Student: The target is gamma-aminobutyric acid receptor-associated protein-like 2 isoform X1, from Centruroides.

Target sequence: MRQFYSIFQAGIHVLMWPKRDKSFLPNKYESKAFPAEWTIDQRKQESSNVRNRYPDRIPVIVEKAPHSSIPTIDKQKFLVPSEISMAQFMWIIRKRIQLSQEKAIFLFVGRVLPQSSSSMGEIYNAHKDEDGFLYVVYSGENTFGL

Starting minibinder: QNAALPEELASLIEFLLDLIDDEDSDSDSDDDDDDDDDDDDDDDWFDIMFDLIDLAQQILENGENVSEEDYRILIQLLRYFARDRRRQ

Here is the predicted structure of the unmutated complex.
């Protein structure tokens, strides 16, 4: 019986694994993009300042999924025009980490894998964090193909 | 064997760099006093246009073999930025 409920929930959540495992994704407040002592209000102020200074750019924080063997990127804080598609941004990340063309990369925003044709502006409006930044996590593995 | 792609890439890079130099080279004098803050890197929100320019320069200078598709994607992005800078 308890097994039946677990299977039923897992079947419902297979395509959407919203709480699958928070240890898979990095804690955004432990990101090295900002000083560790910053509070959420300080990050909100920073995102507001960045958006005011660069109104036609989306402030994106890029991080590697923990436990992925993909190379680590050397820059985390990016200003991306809203018209750039997720596919174009993924290409930029691939080149920045020098990933071989045959290796896969997956870019996650929160718990979803956005459609590659979506613009970064659409993704920002739908998925920005409450601190005002868009957090993008890249991995060499699809979370469902463990 | 199409040399047009590398030549167009080089032209786009020079155009973008010239636009940036015209904006930033107005006064160089502050650079020196830096400071030291090394490490800092503070700042640093990195506009992806600069990342693309750096990548394109590495491709042209080092003669790396990149696919024609990668050349086209890079040129398409740099053309976007050239148009975007002109509108500013």
């Amino acid at each position: 019986m308890r097994q039946f409920y677990s299977i039923f929930q897992a079947g419902i959540h297979v395509l959407m694994w919203p709480k699958r495992d928070k240890s898979f994704l990095p804690n955004k407040y432990e990101s090295k993009a900002f000083p560790a002592e910053w509070t959420i209000d300080q990050r909100k102020q920073e995102s507001s300042n960045v958006r005011n200074r660069y109104p036609d750019r989306i402030p994106v924080i890029v991080e590697k999924a923990p436990h992925s063997s993909i190379p680590t990127i050397d820059k985390q804080k990016f200003l991306v025009p809203s018209e750039i598609s997720m596919a174009q941004f993924m290409w930029i990340i691939r080149k920045r980490i020098q990933l071989s063309q045959e290796k896969a990369i997956f870019l996650f925003v929160g718990r979803v894998l956005p459609q590659s044709s979506s613009s970064m502006g659409e993704i920002y409006n739908a998925h920005k964090d409450e601190d005002g930044f868009l957090y993008v996590v890249y991995s060499g593995e699809n979370t469902f193909g463990l | 064997q199409n040399a047009a792609l590398p030549e167009e890439l080089a032209s786009l890079i020079e155009f973008l760099l010239d636009l940036i130099d015209d904006e930033d080279s107005d006064s160089d004098s502050d650079d020196d006093d830096d400071d030291d803050d090394d490490d800092d890197d503070d700042d640093d929100w990195f506009d992806i246009m600069f990342d693309l320019i750096d990548l394109a320069q590495q491709i042209l200078e080092n003669g790396e073999n990149v696919s024609e598709e990668d050349y086209r994607i890079l040129i398409q992005l740099l053309r976007y930025f050239a148009r975007d800078r002109r509108r500013q």

Tutor: All structures and binding outcomes here are computed, not measured.

Student: What does D47N+L74E+L77I do?

Tutor: The binder's Asp47 forms a salt bridge with target Arg57, while its Leu74 and Leu77 lie against target Trp91, Leu77 also reaching Gln88 and Ile92. The candidate is predicted to bind far worse, with no reliable pose. Putting a charge beside Trp91 may be costly, but no mutation can be singled out.

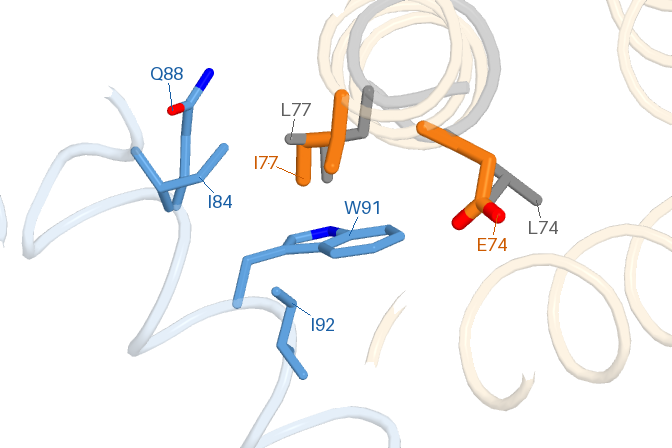
L77I and L74E near target Trp91 and Ile92, with old side chains gray, new ones orange and target residues blue. Only one of the repeated predictions is pictured each time, with dashes for its possible hydrogen bonds; the discussion ignores those that don't recur across predictions.

Student: And D51L+L52Q+F81M?

Tutor: Binder Asp51 pairs with target Arg96, and binder Leu52 and Phe81 touch target Ile92 and Pro81, respectively. This is a predicted loss. Leu51 meets target Phe78 and Arg96 but cannot form the salt bridge, polar Gln52 sits against Ile92, and Met81 finds no steady partner. Any of these could contribute.

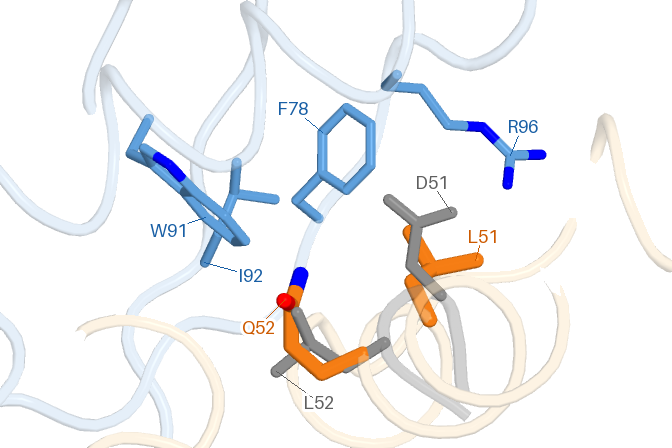
D51L and L52Q with target Phe78, Ile92 and Arg96.

Student: How about D43E+I73E+Y80N?

Tutor: Binder Asp43 grazes target Lys77, Ile73 rests on target Trp91, and Tyr80 covers target Pro81, Glu83 and Ile84. The candidate ranks worse. Glu43 gains a salt bridge with Lys77, but Glu73 hardly reaches Trp91 and Asn80 disengages. The lost packing probably outweighs the new charge pair.

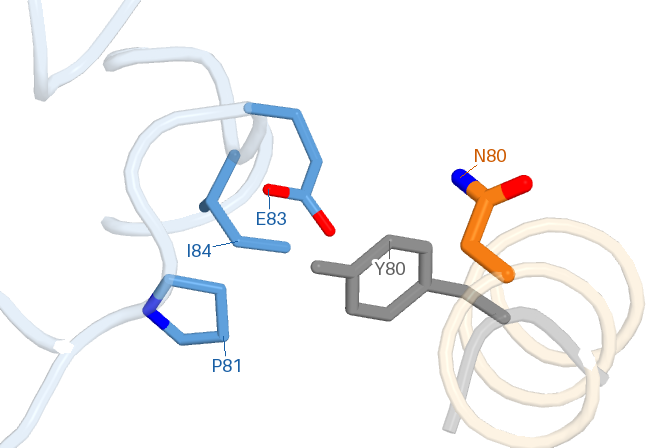
Y80N with target Pro81, Glu83 and Ile84.

Student: What about F46Q alone?

Tutor: Binder Phe46 lies against target Phe78 and Arg96, with backbone hydrogen bonds to target Lys77 and Leu79. The mutation is predicted to weaken binding greatly, and leaves no trustworthy pose. Glutamine can make the same backbone bonds, so the ring probably matters for holding this arrangement.

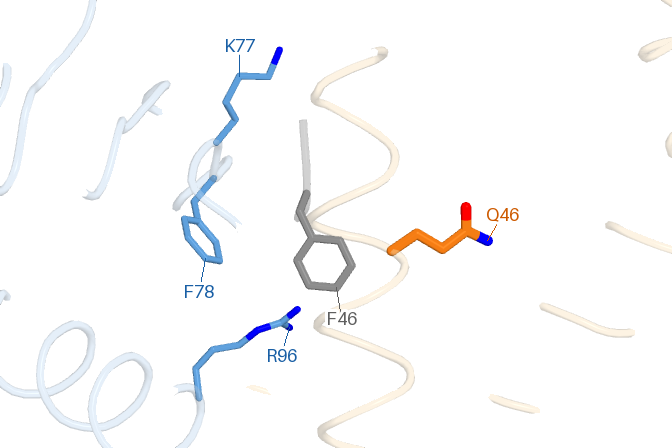
F46Q laid onto the earlier pose, with target Lys77, Phe78 and Arg96.

Student: Where does W45Y lead?

Tutor: Binder Trp45, in the second helix, fills a largely hydrophobic pocket lined by target residues including Val50, Pro59, Leu79 and Phe133, and hydrogen-bonds to target Glu46. Tyrosine is predicted to bind better and becomes the baseline. It sits elsewhere, against target Tyr54 and Arg57, hydrogen-bonding to the latter. Binder Asp44 gains a salt bridge with target Lys75, while backbone bonds to Leu79 disappear. The new polar contact may favor this placement.

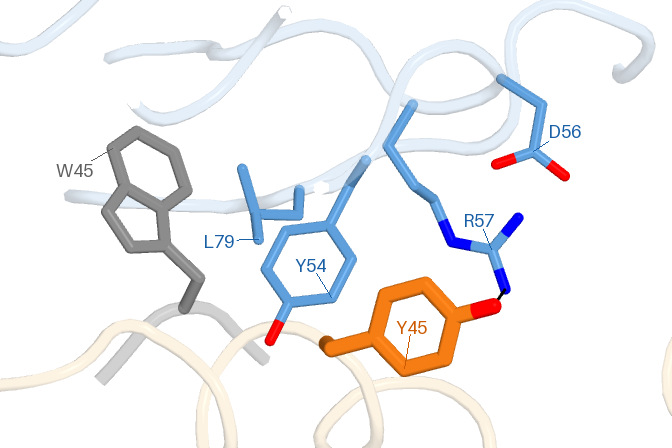
W45Y near target Tyr54 and Arg57, with the old binder laid onto the new pose.

Student: What happens with D51E+L55F+D84S?

Tutor: Binder Asp51 and Asp84 pair with target Arg96 and Arg57, respectively, though Asp84 is also near target Asp56. Binder Leu55 touches target Trp91 and Lys95. The combination is predicted to be deleterious. Glu51 and Phe55 keep their partners while Ser84 has none, making the lost Arg57 bridge a plausible cause.

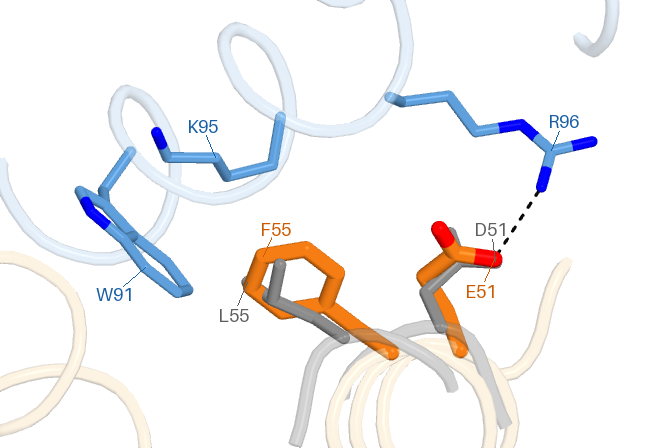
D51E and L55F with target Trp91, Lys95 and Arg96.

Student: And D44M?

Tutor: Binder Asp44 has that Lys75 bridge and touches target Leu79. Methionine ranks worse. It only brushes target Glu46 and Lys77, apparently giving up those contacts for little packing in return.

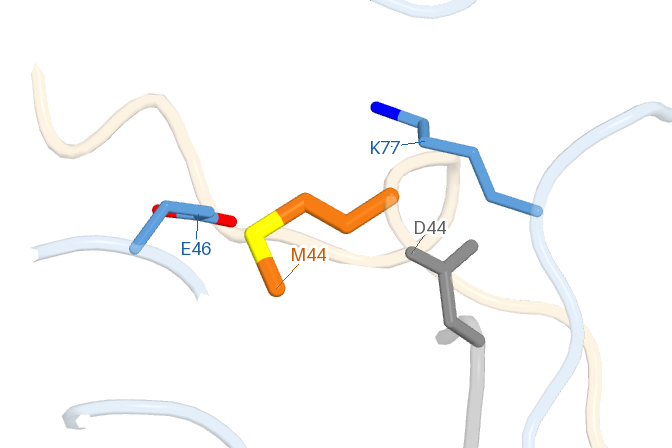
D44M near target Glu46 and Lys77, with the old binder laid onto the new pose.

Student: How does L77Q fare?

Tutor: Binder Leu77, in the third helix, nestles against target Gln88, Trp91 and Ile92. The predicted loss is large. The pose moves, and Gln77 merely skims Gln88. A polar amide seems poorly suited to this greasy patch.

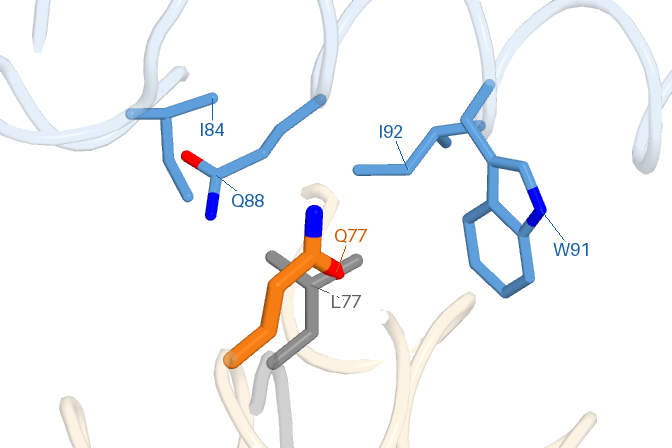
L77Q with target Gln88, Trp91 and Ile92.

Student: Y45F removes just a hydroxyl. What follows?

Tutor: Binder Tyr45 contacts target Tyr54 and hydrogen-bonds to target Arg57. Phenylalanine is predicted to bind worse. It occupies the pocket tryptophan used, by target Val50, Pro59 and Phe133. That suggests the hydroxyl favors the Arg57 placement, and that burying a ring in the pocket is no guarantee of a gain.

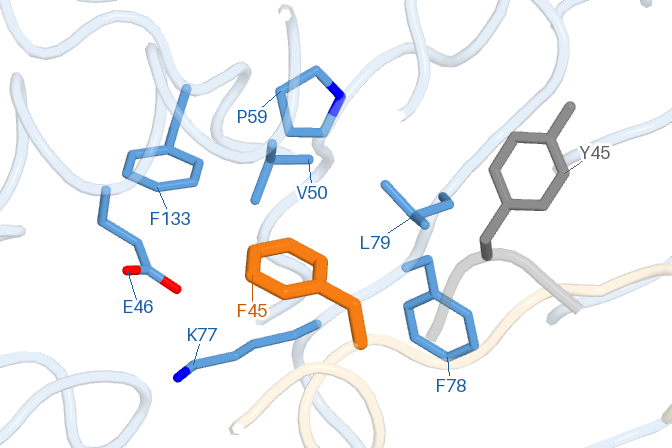
Y45F near target Val50, Pro59 and Phe133, with the old binder laid onto the new pose.

Student: What about Q1N?

Tutor: Binder Gln1 has no lasting target contact. The mutation is predicted to be neutral, and Asn1 stays unengaged too. Binder Asp44 loses its bridge to target Lys75 here, so that bridge seems dispensable.

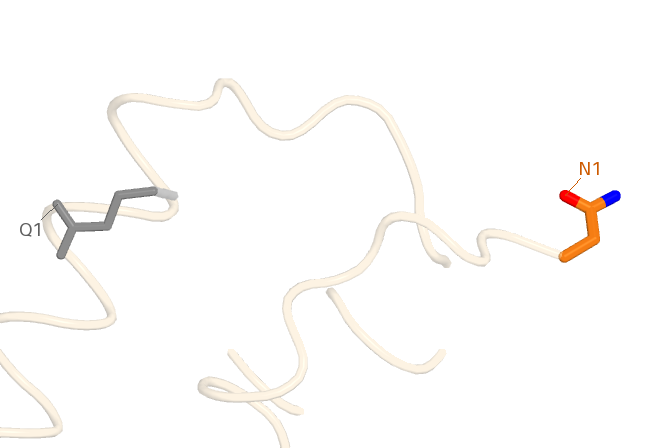
Q1N with the old binder laid onto the new pose and no target residue near enough to draw.

Student: And I48L?

Tutor: Binder Ile48 fits against target Phe78, Val80 and Ile92. Leucine is predicted to weaken binding. It keeps Phe78 and Ile92 but loses Val80, so its different branching may fit this baseline less well.

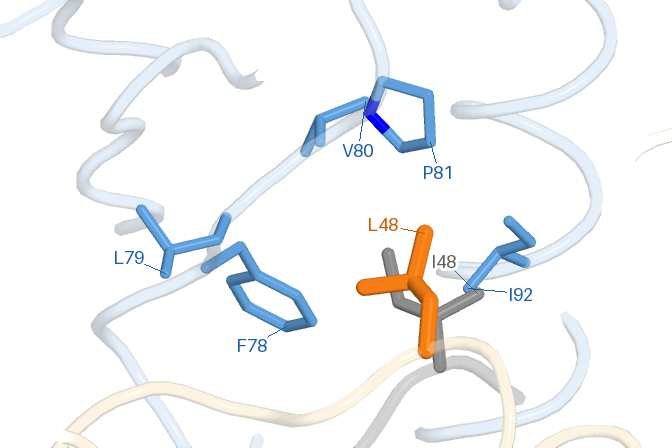
I48L with target Phe78, Val80 and Ile92.

Student: What comes of D41E+L55M+D84A?

Tutor: Binder Asp41 sits near the like-charged target Glu46, Leu55 touches target Trp91 and Lys95, and Asp84 pairs with target Arg57. The candidate ranks worse. Glu41 retains the repulsion, Met55 keeps its neighbors, and Ala84 loses the bridge. Asp84 again looks useful, though position 55 changes alongside it both times.

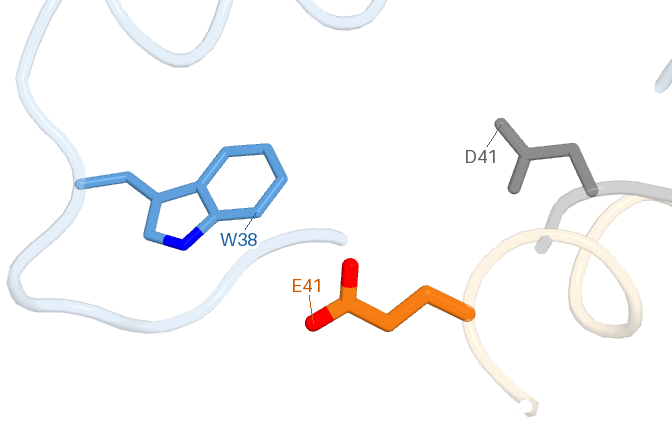
D41E near target Trp38, with the old binder laid onto the new pose.

Student: How about D47E+I48L+I73V?

Tutor: Binder Asp47 now bridges to target Lys75 and Arg96, Ile48 meets target Phe78, Val80 and Ile92, and Ile73 touches target Trp91. Predicted binding is about unchanged, and the baseline stays. In a shifted pose, Glu47 keeps Lys75, Leu48 keeps Val80 and Ile92, and Val73 still reaches Trp91. The cost of I48L seems to depend on context.

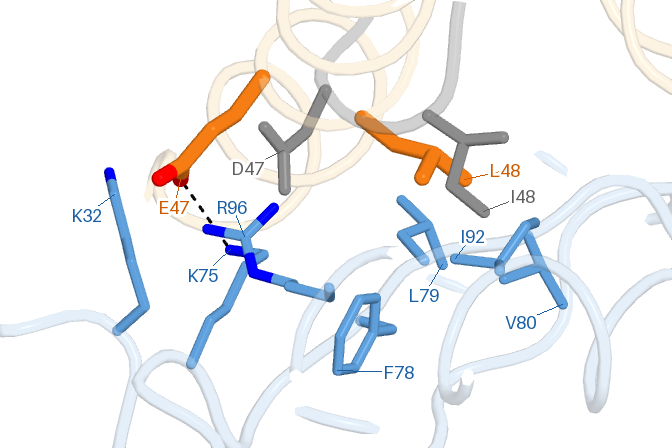
I48L and D47E with target Lys75, Val80, Ile92 and Arg96.

Student: And Q76I?

Tutor: Binder Gln76 only grazes target Gln88. The candidate is predicted to bind much worse. Ile76 has no steady target contact, and binder Phe81 leaves target Pro81, but the contacts do not explain so large a drop.

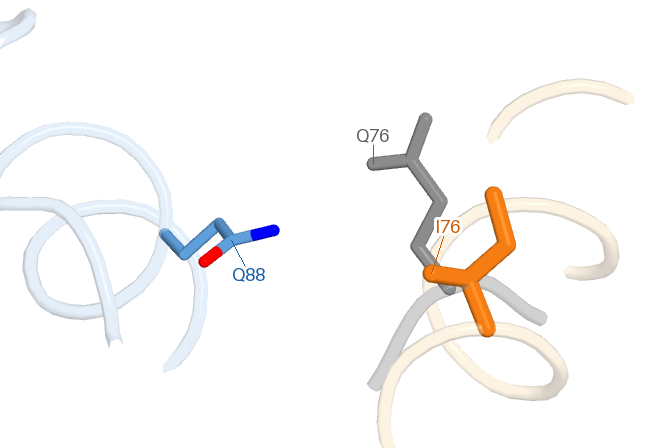
Q76I with target Gln88.

Student: What does D44I+Y80F+F81S do?

Tutor: Binder Asp44 contacts target Lys75 and Leu79, Tyr80 and Phe81 both lean on target Pro81, and Tyr80 also touches target Glu83. This ranks far worse. Ile44 scarcely meets the target, Phe80 retains only Glu83, and Ser81 just brushes Pro81 and target Arg57. Uncovering Pro81 may contribute.

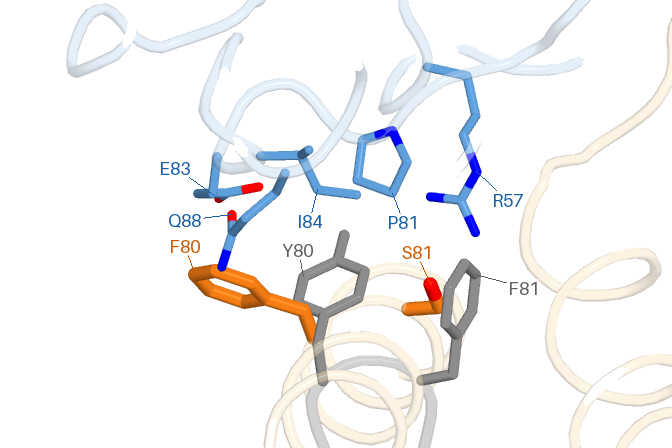
Y80F and F81S with target Arg57, Pro81 and Glu83.

Student: And D41L+D44A+L77I?

Tutor: Binder Asp41 faces target Glu46, Asp44 contacts target Lys75 and Leu79, and Leu77 meets target Gln88, Trp91 and Ile92. This is a predicted gain and the new baseline. The pose shifts, and Leu41 enters the pocket Trp45 once filled, among target Val50, Pro59, Leu79 and Phe133. Ala44 tucks against target Lys77 and Phe78, and Ile77 adds target Ile84. Replacing a repelled charge with hydrophobic packing probably helps, though the mutations share the credit.

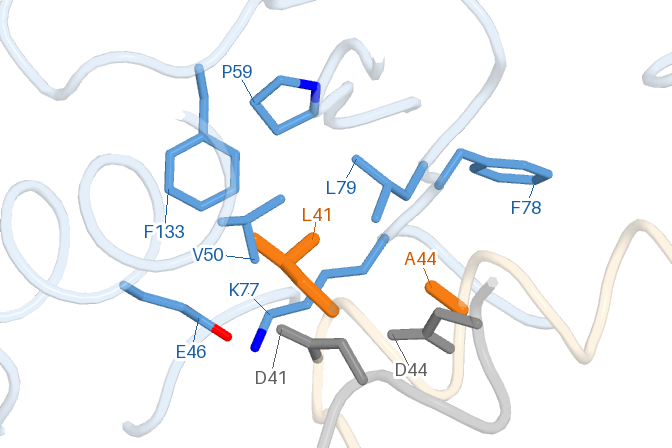
D41L and D44A with target Glu46, Val50, Pro59, Phe78 and Phe133.

Student: What about E23A+I48L+I73T?

Tutor: Binder Glu23 makes no steady target contact, Ile48 now touches target Phe78 and Ile92, and Ile73 rests on target Trp91. The candidate ranks about level and is not carried forward. Each replacement keeps the same contacts or lack of them, which may explain the tolerance.

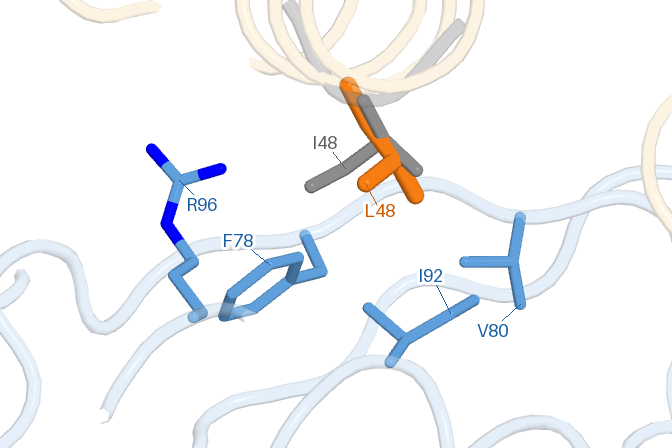
I48L with target Phe78, Ile92 and Arg96.

Student: And D39S?

Tutor: Binder Asp39, in a loop, makes a backbone hydrogen bond to target Lys77. The mutation is predicted to be neutral, so the baseline stands. Ser39 loses the contact, suggesting it contributes little.

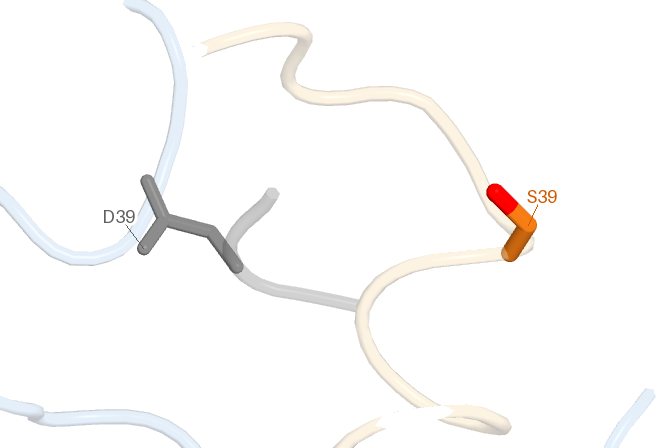
D39S with the old binder laid onto the new pose and no target residue near enough to draw.

Student: Which design is best overall?

Tutor: The one carrying D41L+D44A+W45Y+L77I. It is predicted to bind far better than the start, with a confidently modelled interface.

Final sequence: QNAALPEELASLIEFLLDLIDDEDSDSDSDDDDDDDDDDDLDDAYFDIMFDLIDLAQQILENGENVSEEDYRILIQILRYFARDRRRQ

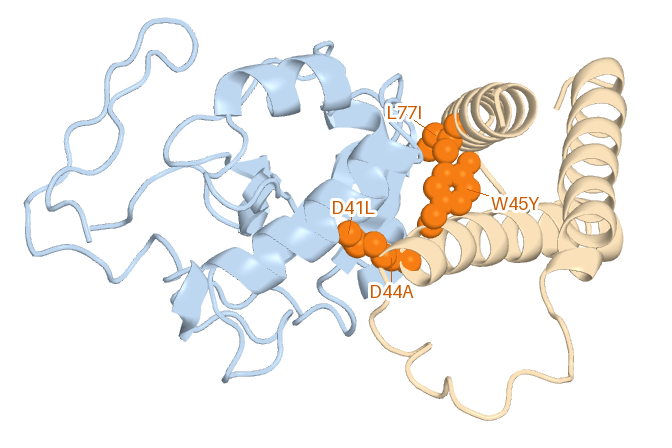
The final complex, target pale blue and binder pale orange, with side chains that differ from the start as orange spheres.

Student: So what does this target want?

Tutor: The predictions favor hydrophobic packing edged by acidic residues. In the binder's second helix, that means leucine at 41 in the target's Val50 and Phe133 pocket, a small alanine at 44, tyrosine at 45 beside target Arg57, and an aliphatic side chain at 48 against target Phe78 and Ile92. In the third helix, binder positions 73, 74 and 77 cover target Trp91, with isoleucine at 77, while binder Tyr80 and Phe81 cover target Ile84 and Pro81. Binder Asp51, Asp70 and Asp84 pair with target Arg96, Lys95 and Arg57, respectively.

The predictions argue against glutamine at binder 46 or 77, isoleucine at 76 and methionine at 44. From combined mutations only, they also discourage placing acids against target Trp91, shrinking the rings at binder 80 and 81, and removing the charges at binder 51 and 84.